Client: The target is a MarR family transcriptional regulator from Bacillaceae: MKIELGITYPQYLVLLVLWEKEKISVKGLGEELYLDSGTLTPVLKRLEERGLIIRERSKEDERSVIITLTTEGNEFKEKVTLIPNAVFDKTGCNEEEIQSYNKSIRNLLNMLTSEQ

The starting minibinder is: MTREEAKKEALRLLKKAAKRHGNGDAINQLRVIAKKIEKNKSYLKHLVLFFGDPEDYFRFFEVLKNI

In silico complex, binder last:
């Protein structure tokens, strides 16, 4: 069984920012997501091809590209968020377990990045 | 499951997920995940989209119990 909503994780992160802010520059988006423009450009192109966002040059600064949601992009929120919530609820995790997983993720990162 | 076995399986799952997103560096993806969760603990819910497969997502959490 495979969860497939027709978007990738980087695409999902972009939409999360836009559902909160409604519009943002490509530079601002990179800052929010810790992603460079080389990684972002293909992600944005795919979202635009899907009709979920629009990319436009800023009237105030033509060097700046502004990203906004389409109507479909706003409506997509309901489809995408139900699955993560439903899947996570099946874990039965309480707050202590969530904190334990956060700690384990940091431990894993340390194990994988430590040179010994 | 030993800690070393858990580390190897966790890395396998991360590499699998990162590959579906365009050959992303699995360790860098984990670094981003760790930062996001530290800032917003609810972010754990959204990782199912990173893995793309609920079975891989659940396996990752099962493996983390050994780390």
């Amino acid at each position: 069984m495979k969860i497939e909503l027709g978007i990738t994780y980087p695409q999902y992160l972009v939409l999360l920012v836009l559902w909160e802010k409604e519009k943002i520059s490509v530079k601002g988006l990179g800052e929010e997501l810790y992603l460079d423009s080389g990684t972002l450009t293909p992600v944005l192109k795919r979202l635009e091809e899907r009709g979920l966002i629009i990319r436009e040059r800023s009237k105030e600064d033509e060097r700046s590209v502004i990203i906004t949601l389409t109507t479909e992009g706003n409506e997509f929120k309901e489809k995408v968020t139900l699955i993560p919530n439903a899947v996570f609820d099946k874990t039965g995790c309480n707050e202590e377990e969530i904190q334990s997983y956060n700690k384990s993720i940091r431990n894993l990162l340390n194990m994988l990045t430590s040179e010994q | 499951m030993t800690r070393e076995e858990a580390k190897k399986e966790a890395l396998r799952l991360l590499k699998k997920a990162a590959k579906r997103h365009g050959n992303g560096d699995a360790i860098n993806q984990l670094r981003v995940i760790a930062k996001k969760i530290e800032k917003n603990k609810s972010y754990l819910k959204h990782l199912v989209l990173f893995f793309g497969d609920p079975e891989d997502y659940f396996r990752f959490f099962e493996v983390l119990k050994n780390i």

Consultant: All structures here are computed, and each effect on binding is a prediction from the modelled interface, not a measurement.

Client: What happens with the binder changes K45R and F60K?

Consultant: Predicted binding is far weaker, so the starting design remains the template. K45 rests against target F88 and F60 against target L108, but the candidate has no reliable bound arrangement. Putting a charge beside a leucine is plausibly the harsher change, though neither is tried alone.

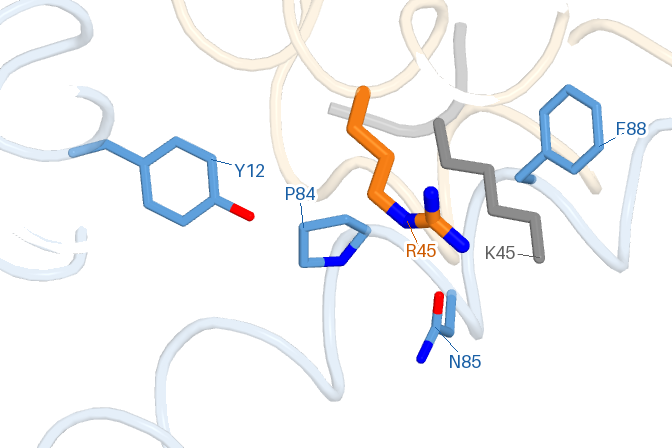
K45R overlaid on the earlier pose near target Y12, P84, N85 and F88, with the old side chain gray, the new one orange and target residues blue. Here and below, any dashes link polar atoms that lie close in one sampled model; a bond that most other predictions lack is treated as absent in the text.

Client: What about Y57F with I67R?

Consultant: The pair is predicted to be tolerated, with no gain, and is not kept. Phenylalanine preserves the contact with target V87, suggesting the tyrosine hydroxyl is dispensable. At the binder's tail, arginine gives up isoleucine's contacts with target N107 and L108 and only grazes target S104.

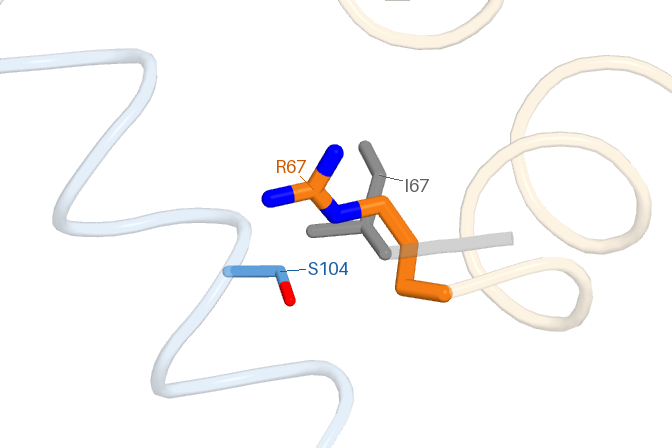
I67R near target S104, with the old binder overlaid on the new pose.

Client: And K36L with P54L?

Consultant: Predicted affinity is higher, and this becomes the template. In binder helix 2, K36 has no lasting partner, whereas leucine meets target L16. In helix 4, L54 retains proline's contacts with target M1 and I3, reaches target V87 and forms a backbone hydrogen bond with M1. Unlike proline, leucine has a backbone NH to donate. Either change could be responsible.

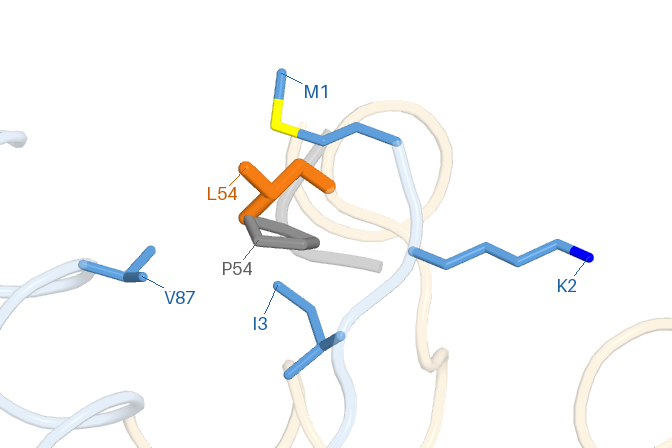
P54L beside target M1, K2, I3 and V87.

Client: How do Y57L and L64K fare?

Consultant: They are predicted to be severely damaging, and the template stands. No dependable complex emerges. In the template, Y57 touches target V87, while L64 nestles among target Y101, S104 and I105. That largely nonpolar site probably suits lysine poorly, although losing the ring at 57 may also matter.

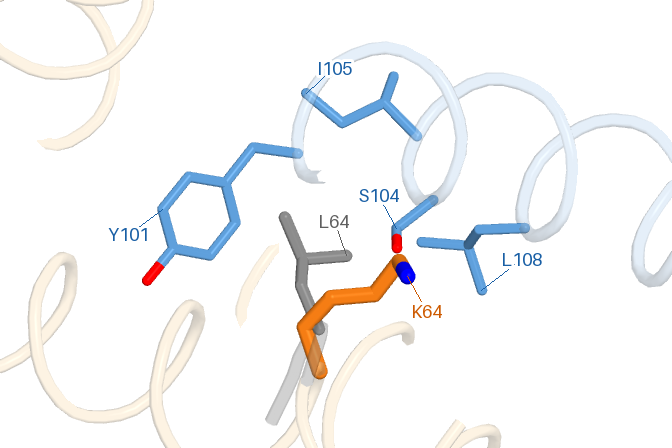
L64K overlaid on the earlier pose near target Y101, S104, I105 and L108.

Client: What do K7V and V48S do?

Consultant: Predicted binding is essentially unchanged, so neither is adopted. In binder helix 1, valine keeps lysine's contact with target M111 and trades target L112 for L108. In helix 3, serine only skims target I3 and P84, which V48 lies against. New contacts from binder H46 to target T81 and N85 might compensate.

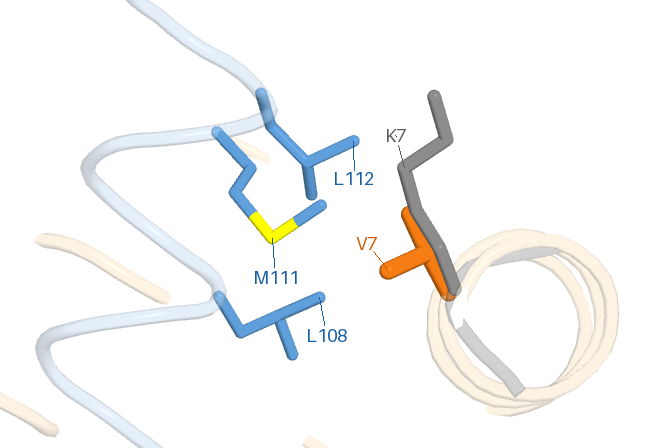
K7V near target L108, M111 and L112.

Client: And K45F with D53S?

Consultant: These are predicted to be tolerated, without displacing the template. Phenylalanine extends beyond lysine's partner, target F88, to target P84, V87, C93 and I98. However, binder L44 loses F88, and binder V48 and L49 lose P84, so the ring may just redistribute the packing. D53 has little contact to lose, and serine makes none that persists.

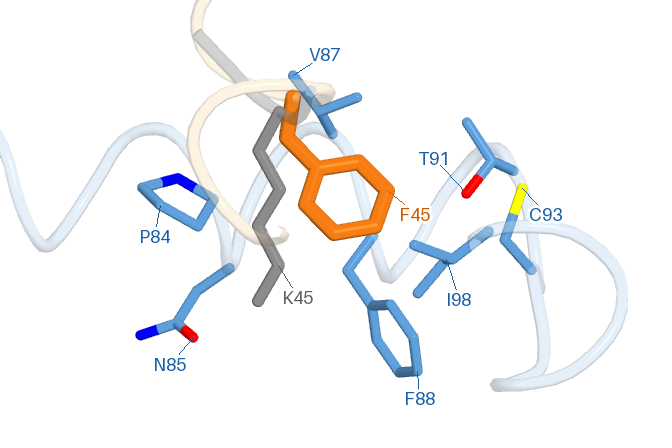
K45F among target P84, N85, V87, F88, T91, C93 and I98.

Client: What about E38K and L64A?

Consultant: Predicted affinity is lower, and both are dropped. Reversing the charge at 38 removes a salt bridge with target R106. Alanine at 64 is too short to fill leucine's place against target Y101 and I105, and only brushes target S104. Both losses could contribute.

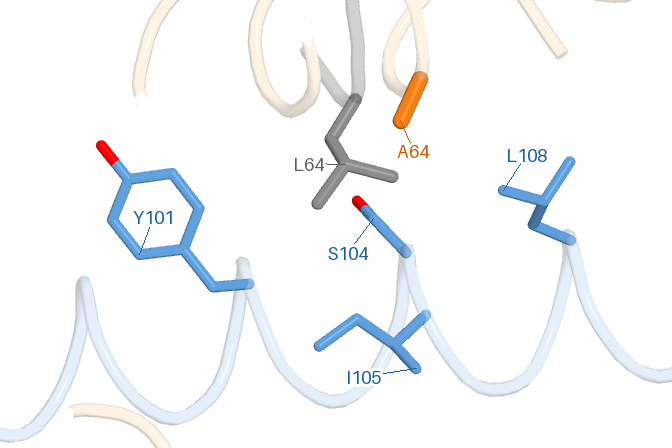
L64A near target Y101, S104, I105 and L108.

Client: What does L11K do?

Consultant: It is predicted to be highly advantageous and joins the template. The lysine still lies against target L112, as leucine does, and adds a salt bridge with target E115. Its hydrocarbon stem and charged tip seem well matched to a nonpolar patch bordered by an acid. Shifts elsewhere may help too, including a new hydrogen bond from the backbone of binder A34 to target N102.

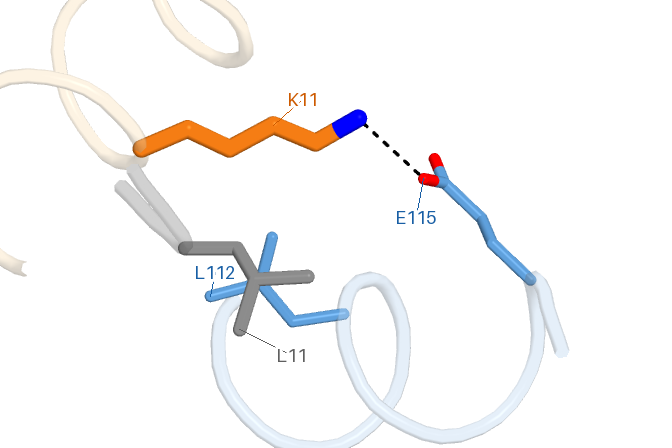
L11K beside target L112 and E115.

Client: How about A34V with F61M?

Consultant: Predicted binding is weaker, so the template stays. Valine touches target I105, R106 and L109, but alanine's backbone hydrogen bond to target N102 disappears. Methionine keeps phenylalanine's contact with target Y101. The lost bond makes position 34 the likelier cause, though this pair cannot establish that.

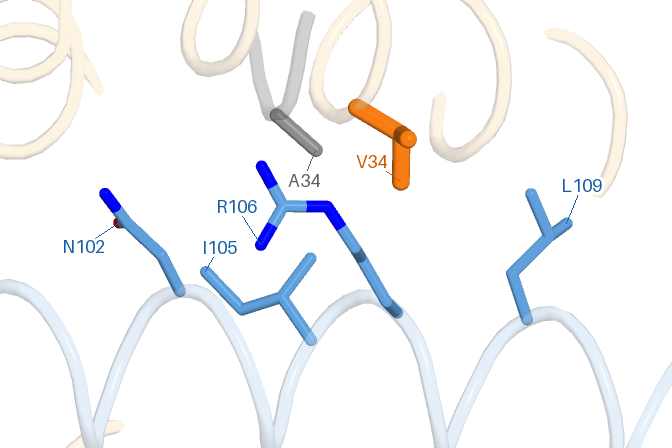
A34V near target N102, I105, R106 and L109.

Client: And K35A with S42I?

Consultant: Predicted affinity falls sharply, and neither is retained. Alanine still touches target Y34 but cannot make lysine's hydrogen bond to it. S42 grazes target F88, whereas isoleucine makes glancing contact with target Y9, L13 and L16. Binder helix 2 also loses contacts with target Y9, L33 and I105, hinting at a disturbed fit.

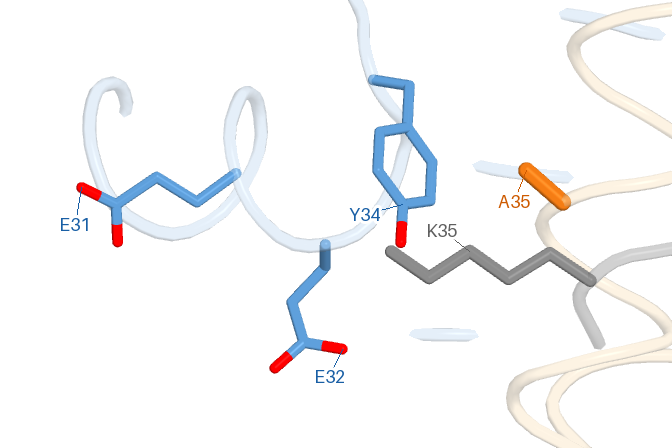
K35A near target E31, E32 and Y34.

Client: What comes of K7I and K45L?

Consultant: The pair is predicted to be very damaging and is set aside. In this template, K7 forms a salt bridge with target E115, and K45 a hydrogen bond with target N85. The replacements keep the nonpolar contacts, to target M111 and to target P84 and F88 respectively, but lose those bonds. Nonpolar residues are tolerated at both positions in earlier candidates, so the cost may depend on side chain shape or on the template.

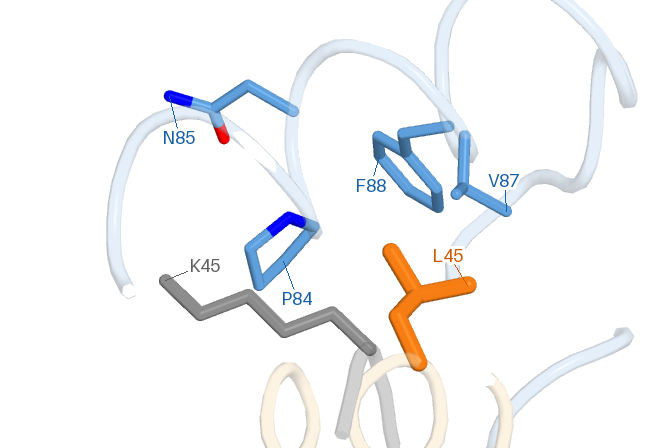
K45L near target P84, N85, V87 and F88.

Client: What about K41W and L54T?

Consultant: Predicted binding weakens, leaving the template as it is. Tryptophan keeps lysine's contacts with target E95 and I98 and swaps target Q99 for F88, but removes a positive charge near that glutamate. Threonine loses leucine's backbone hydrogen bond with target M1 and its packing against M1 and I3. Releasing the target's N-terminus could explain the decline.

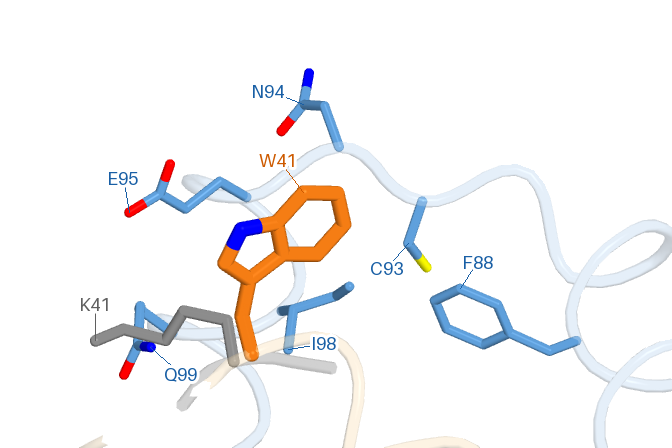
K41W among target F88, C93, N94, E95, I98 and Q99.

Client: And Q29S with L64R?

Consultant: Predicted affinity is much lower, and both are discarded. The candidate finds no trustworthy docking position. Serine probably cannot span glutamine's reach to target Y9 and L13, and arginine brings charge to the site by target Y101 and I105. Every replacement of L64 so far accompanies a predicted loss, though always with a second change.

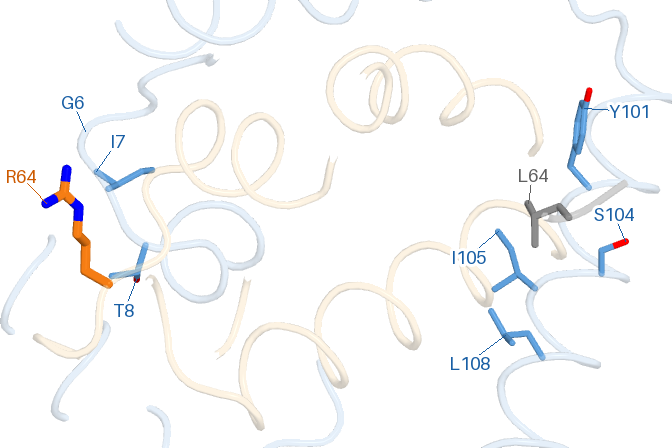
L64R overlaid on the earlier pose near target residues including Y101, S104, I105 and L108.

Client: How does A34V do alongside I37G?

Consultant: This combination is predicted to be heavily damaging and is not carried forward. Both binder positions lose target N102: valine contacts target L109 without alanine's hydrogen bond, and glycine has no side chain to replace isoleucine's packing. Glycine may also loosen helix 2.

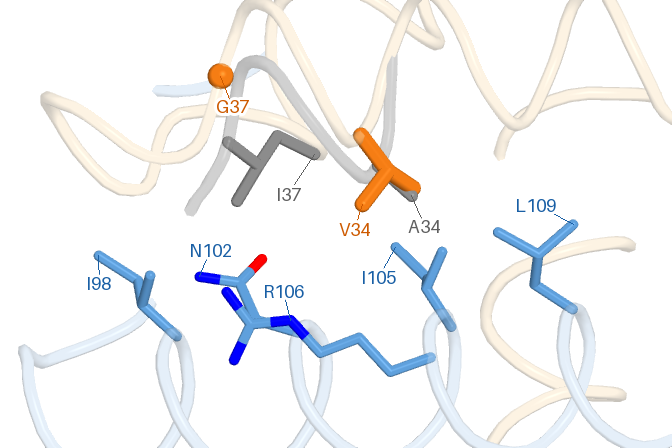
A34V and I37G near target I98, N102, I105, R106 and L109.

Client: What about L14W with A34S?

Consultant: Predicted binding is much weaker, so the template holds. Tryptophan settles against target L112, which leucine only grazes. Serine keeps the backbone hydrogen bond to target N102 and adds another. These local gains don't explain the result. Added bulk may shift the binder, whose K7 loses its salt bridge with target E115.

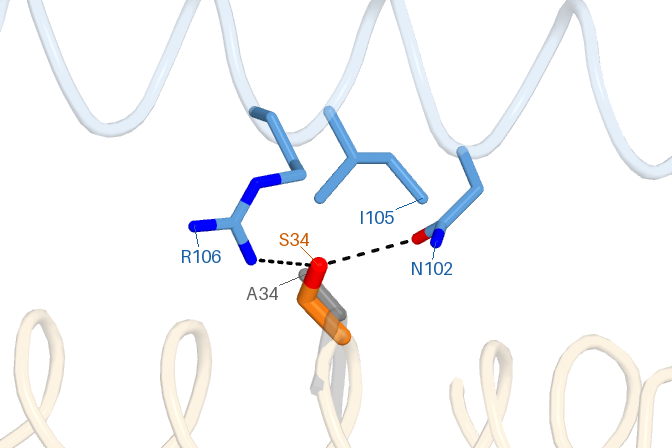
A34S near target N102, I105 and R106.

Client: And F60G with F61W?

Consultant: Predicted affinity drops steeply, and neither is kept. Glycine abandons the contacts of F60 with target I105 and L108 and may destabilize binder helix 4. Tryptophan retains target Y101 and reaches target F88, but any benefit from the larger ring appears outweighed.

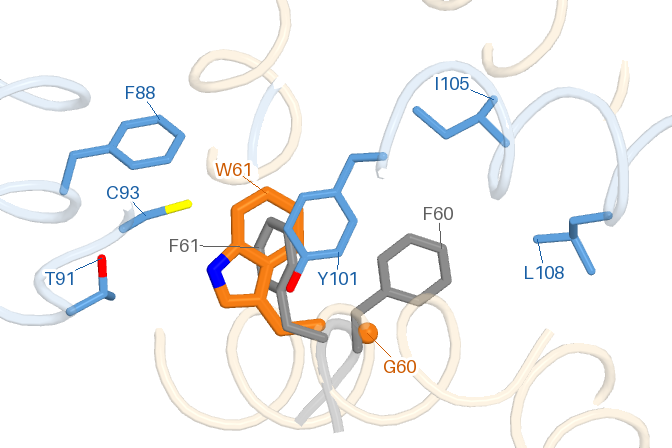
F61W and F60G near target F88, T91, C93, Y101, I105 and L108.

Client: What happens with K39R and F61M?

Consultant: They are predicted to be advantageous, and both enter the template. K39 forms a salt bridge with target E32, while arginine's broad charged group engages target E20 as well, despite the like charge of target K21 nearby. Methionine again preserves the contact with target Y101. The added bridge is an appealing explanation, but M61 may contribute, as binder L44 also gains contact with Y101.

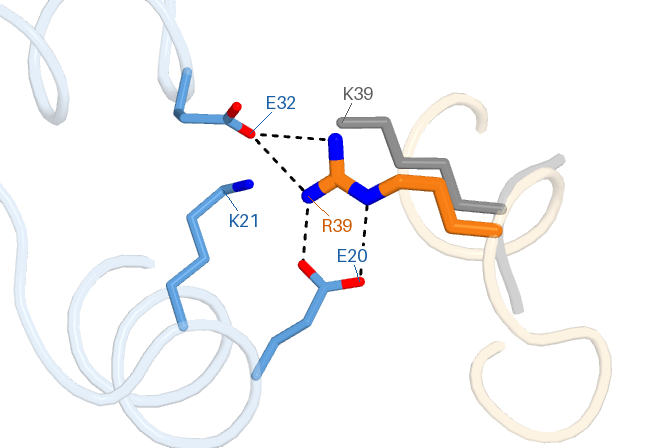
K39R beside target E20, K21 and E32.

Client: How about K35R and L36M?

Consultant: Predicted affinity holds level, and the template is unchanged. Arginine stays against target Y34 and moves lysine's hydrogen bond from the backbone of target E32 to that of E31, giving up a salt bridge with E32. Methionine covers target L16 as leucine does. Both sites seem to accept similar chemistry.

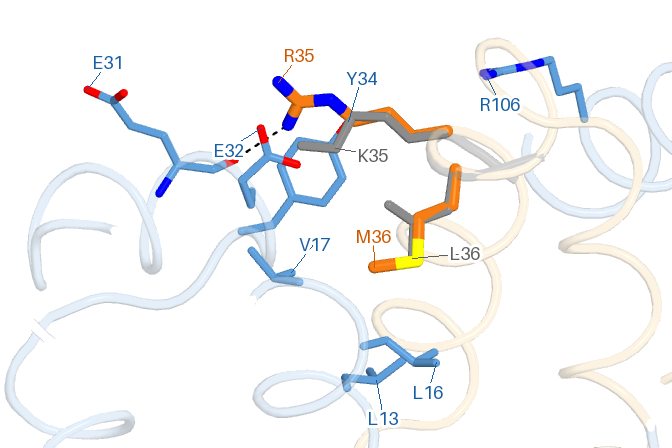
K35R and L36M near target residues including L16, E31, E32, Y34 and R106.

Client: And A34V alone?

Consultant: Predicted binding is far weaker, so alanine stays. Valine again touches target I105, R106 and L109 and forfeits the backbone hydrogen bond to target N102. This time the loss belongs to one change. A branched side chain probably crowds this spot, holding binder helix 2 away from the target.

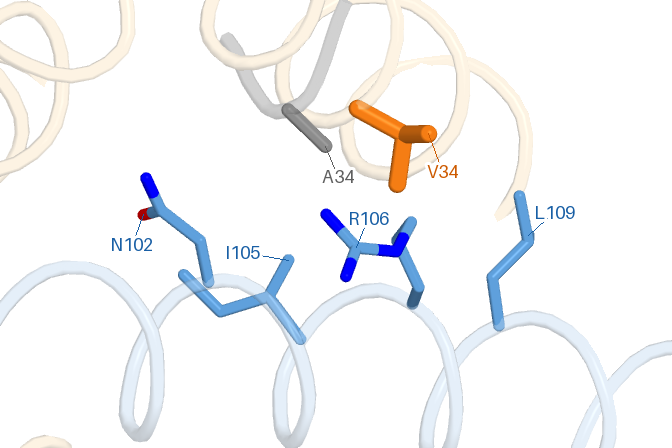
A34V beside target N102, I105, R106 and L109.

Client: Which design is best overall?

Consultant: The template carrying L11K, K36L, K39R, P54L and F61M. Its interface is modelled with confidence, and its predicted binding is far stronger than the starting design's.

Its sequence is: MTREEAKKEAKRLLKKAAKRHGNGDAINQLRVIAKLIERNKSYLKHLVLFFGDLEDYFRFMEVLKNI

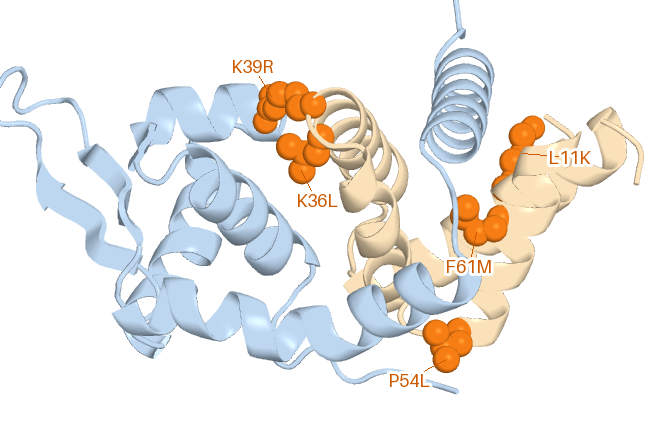
The whole final complex, with the target pale blue, the binder pale orange and side chains that differ from the start as orange spheres.

Client: What does this target want from a binder?

Consultant: The predictions favor substantial nonpolar side chains along binder helix 4: L54 at target M1 and I3, tyrosine or phenylalanine at 57 against target V87, and F60, M61 and L64 along the target helix bearing Y101, I105 and L108. Leucine or methionine at 36 suits target L16. Binder H46, L49 and F50, never varied, cover the region around target Y9 and Y12.

They also favor complementary charges: arginine at 39 for target E20 and E32, glutamate at 38 for target R106, and a long basic residue at 35 by target Y34. Lysine at 11, beside target L112, gives the clearest single predicted gain, although its bridge to target E115 is not evident in the final model. Most other preferences come from paired changes and are less certain.

The predictions favor keeping alanine at 34, close to target N102, and avoiding valine there. They also argue against charged or tiny residues at 60 and 64, glycine at 37, and bulk added merely to make more contacts.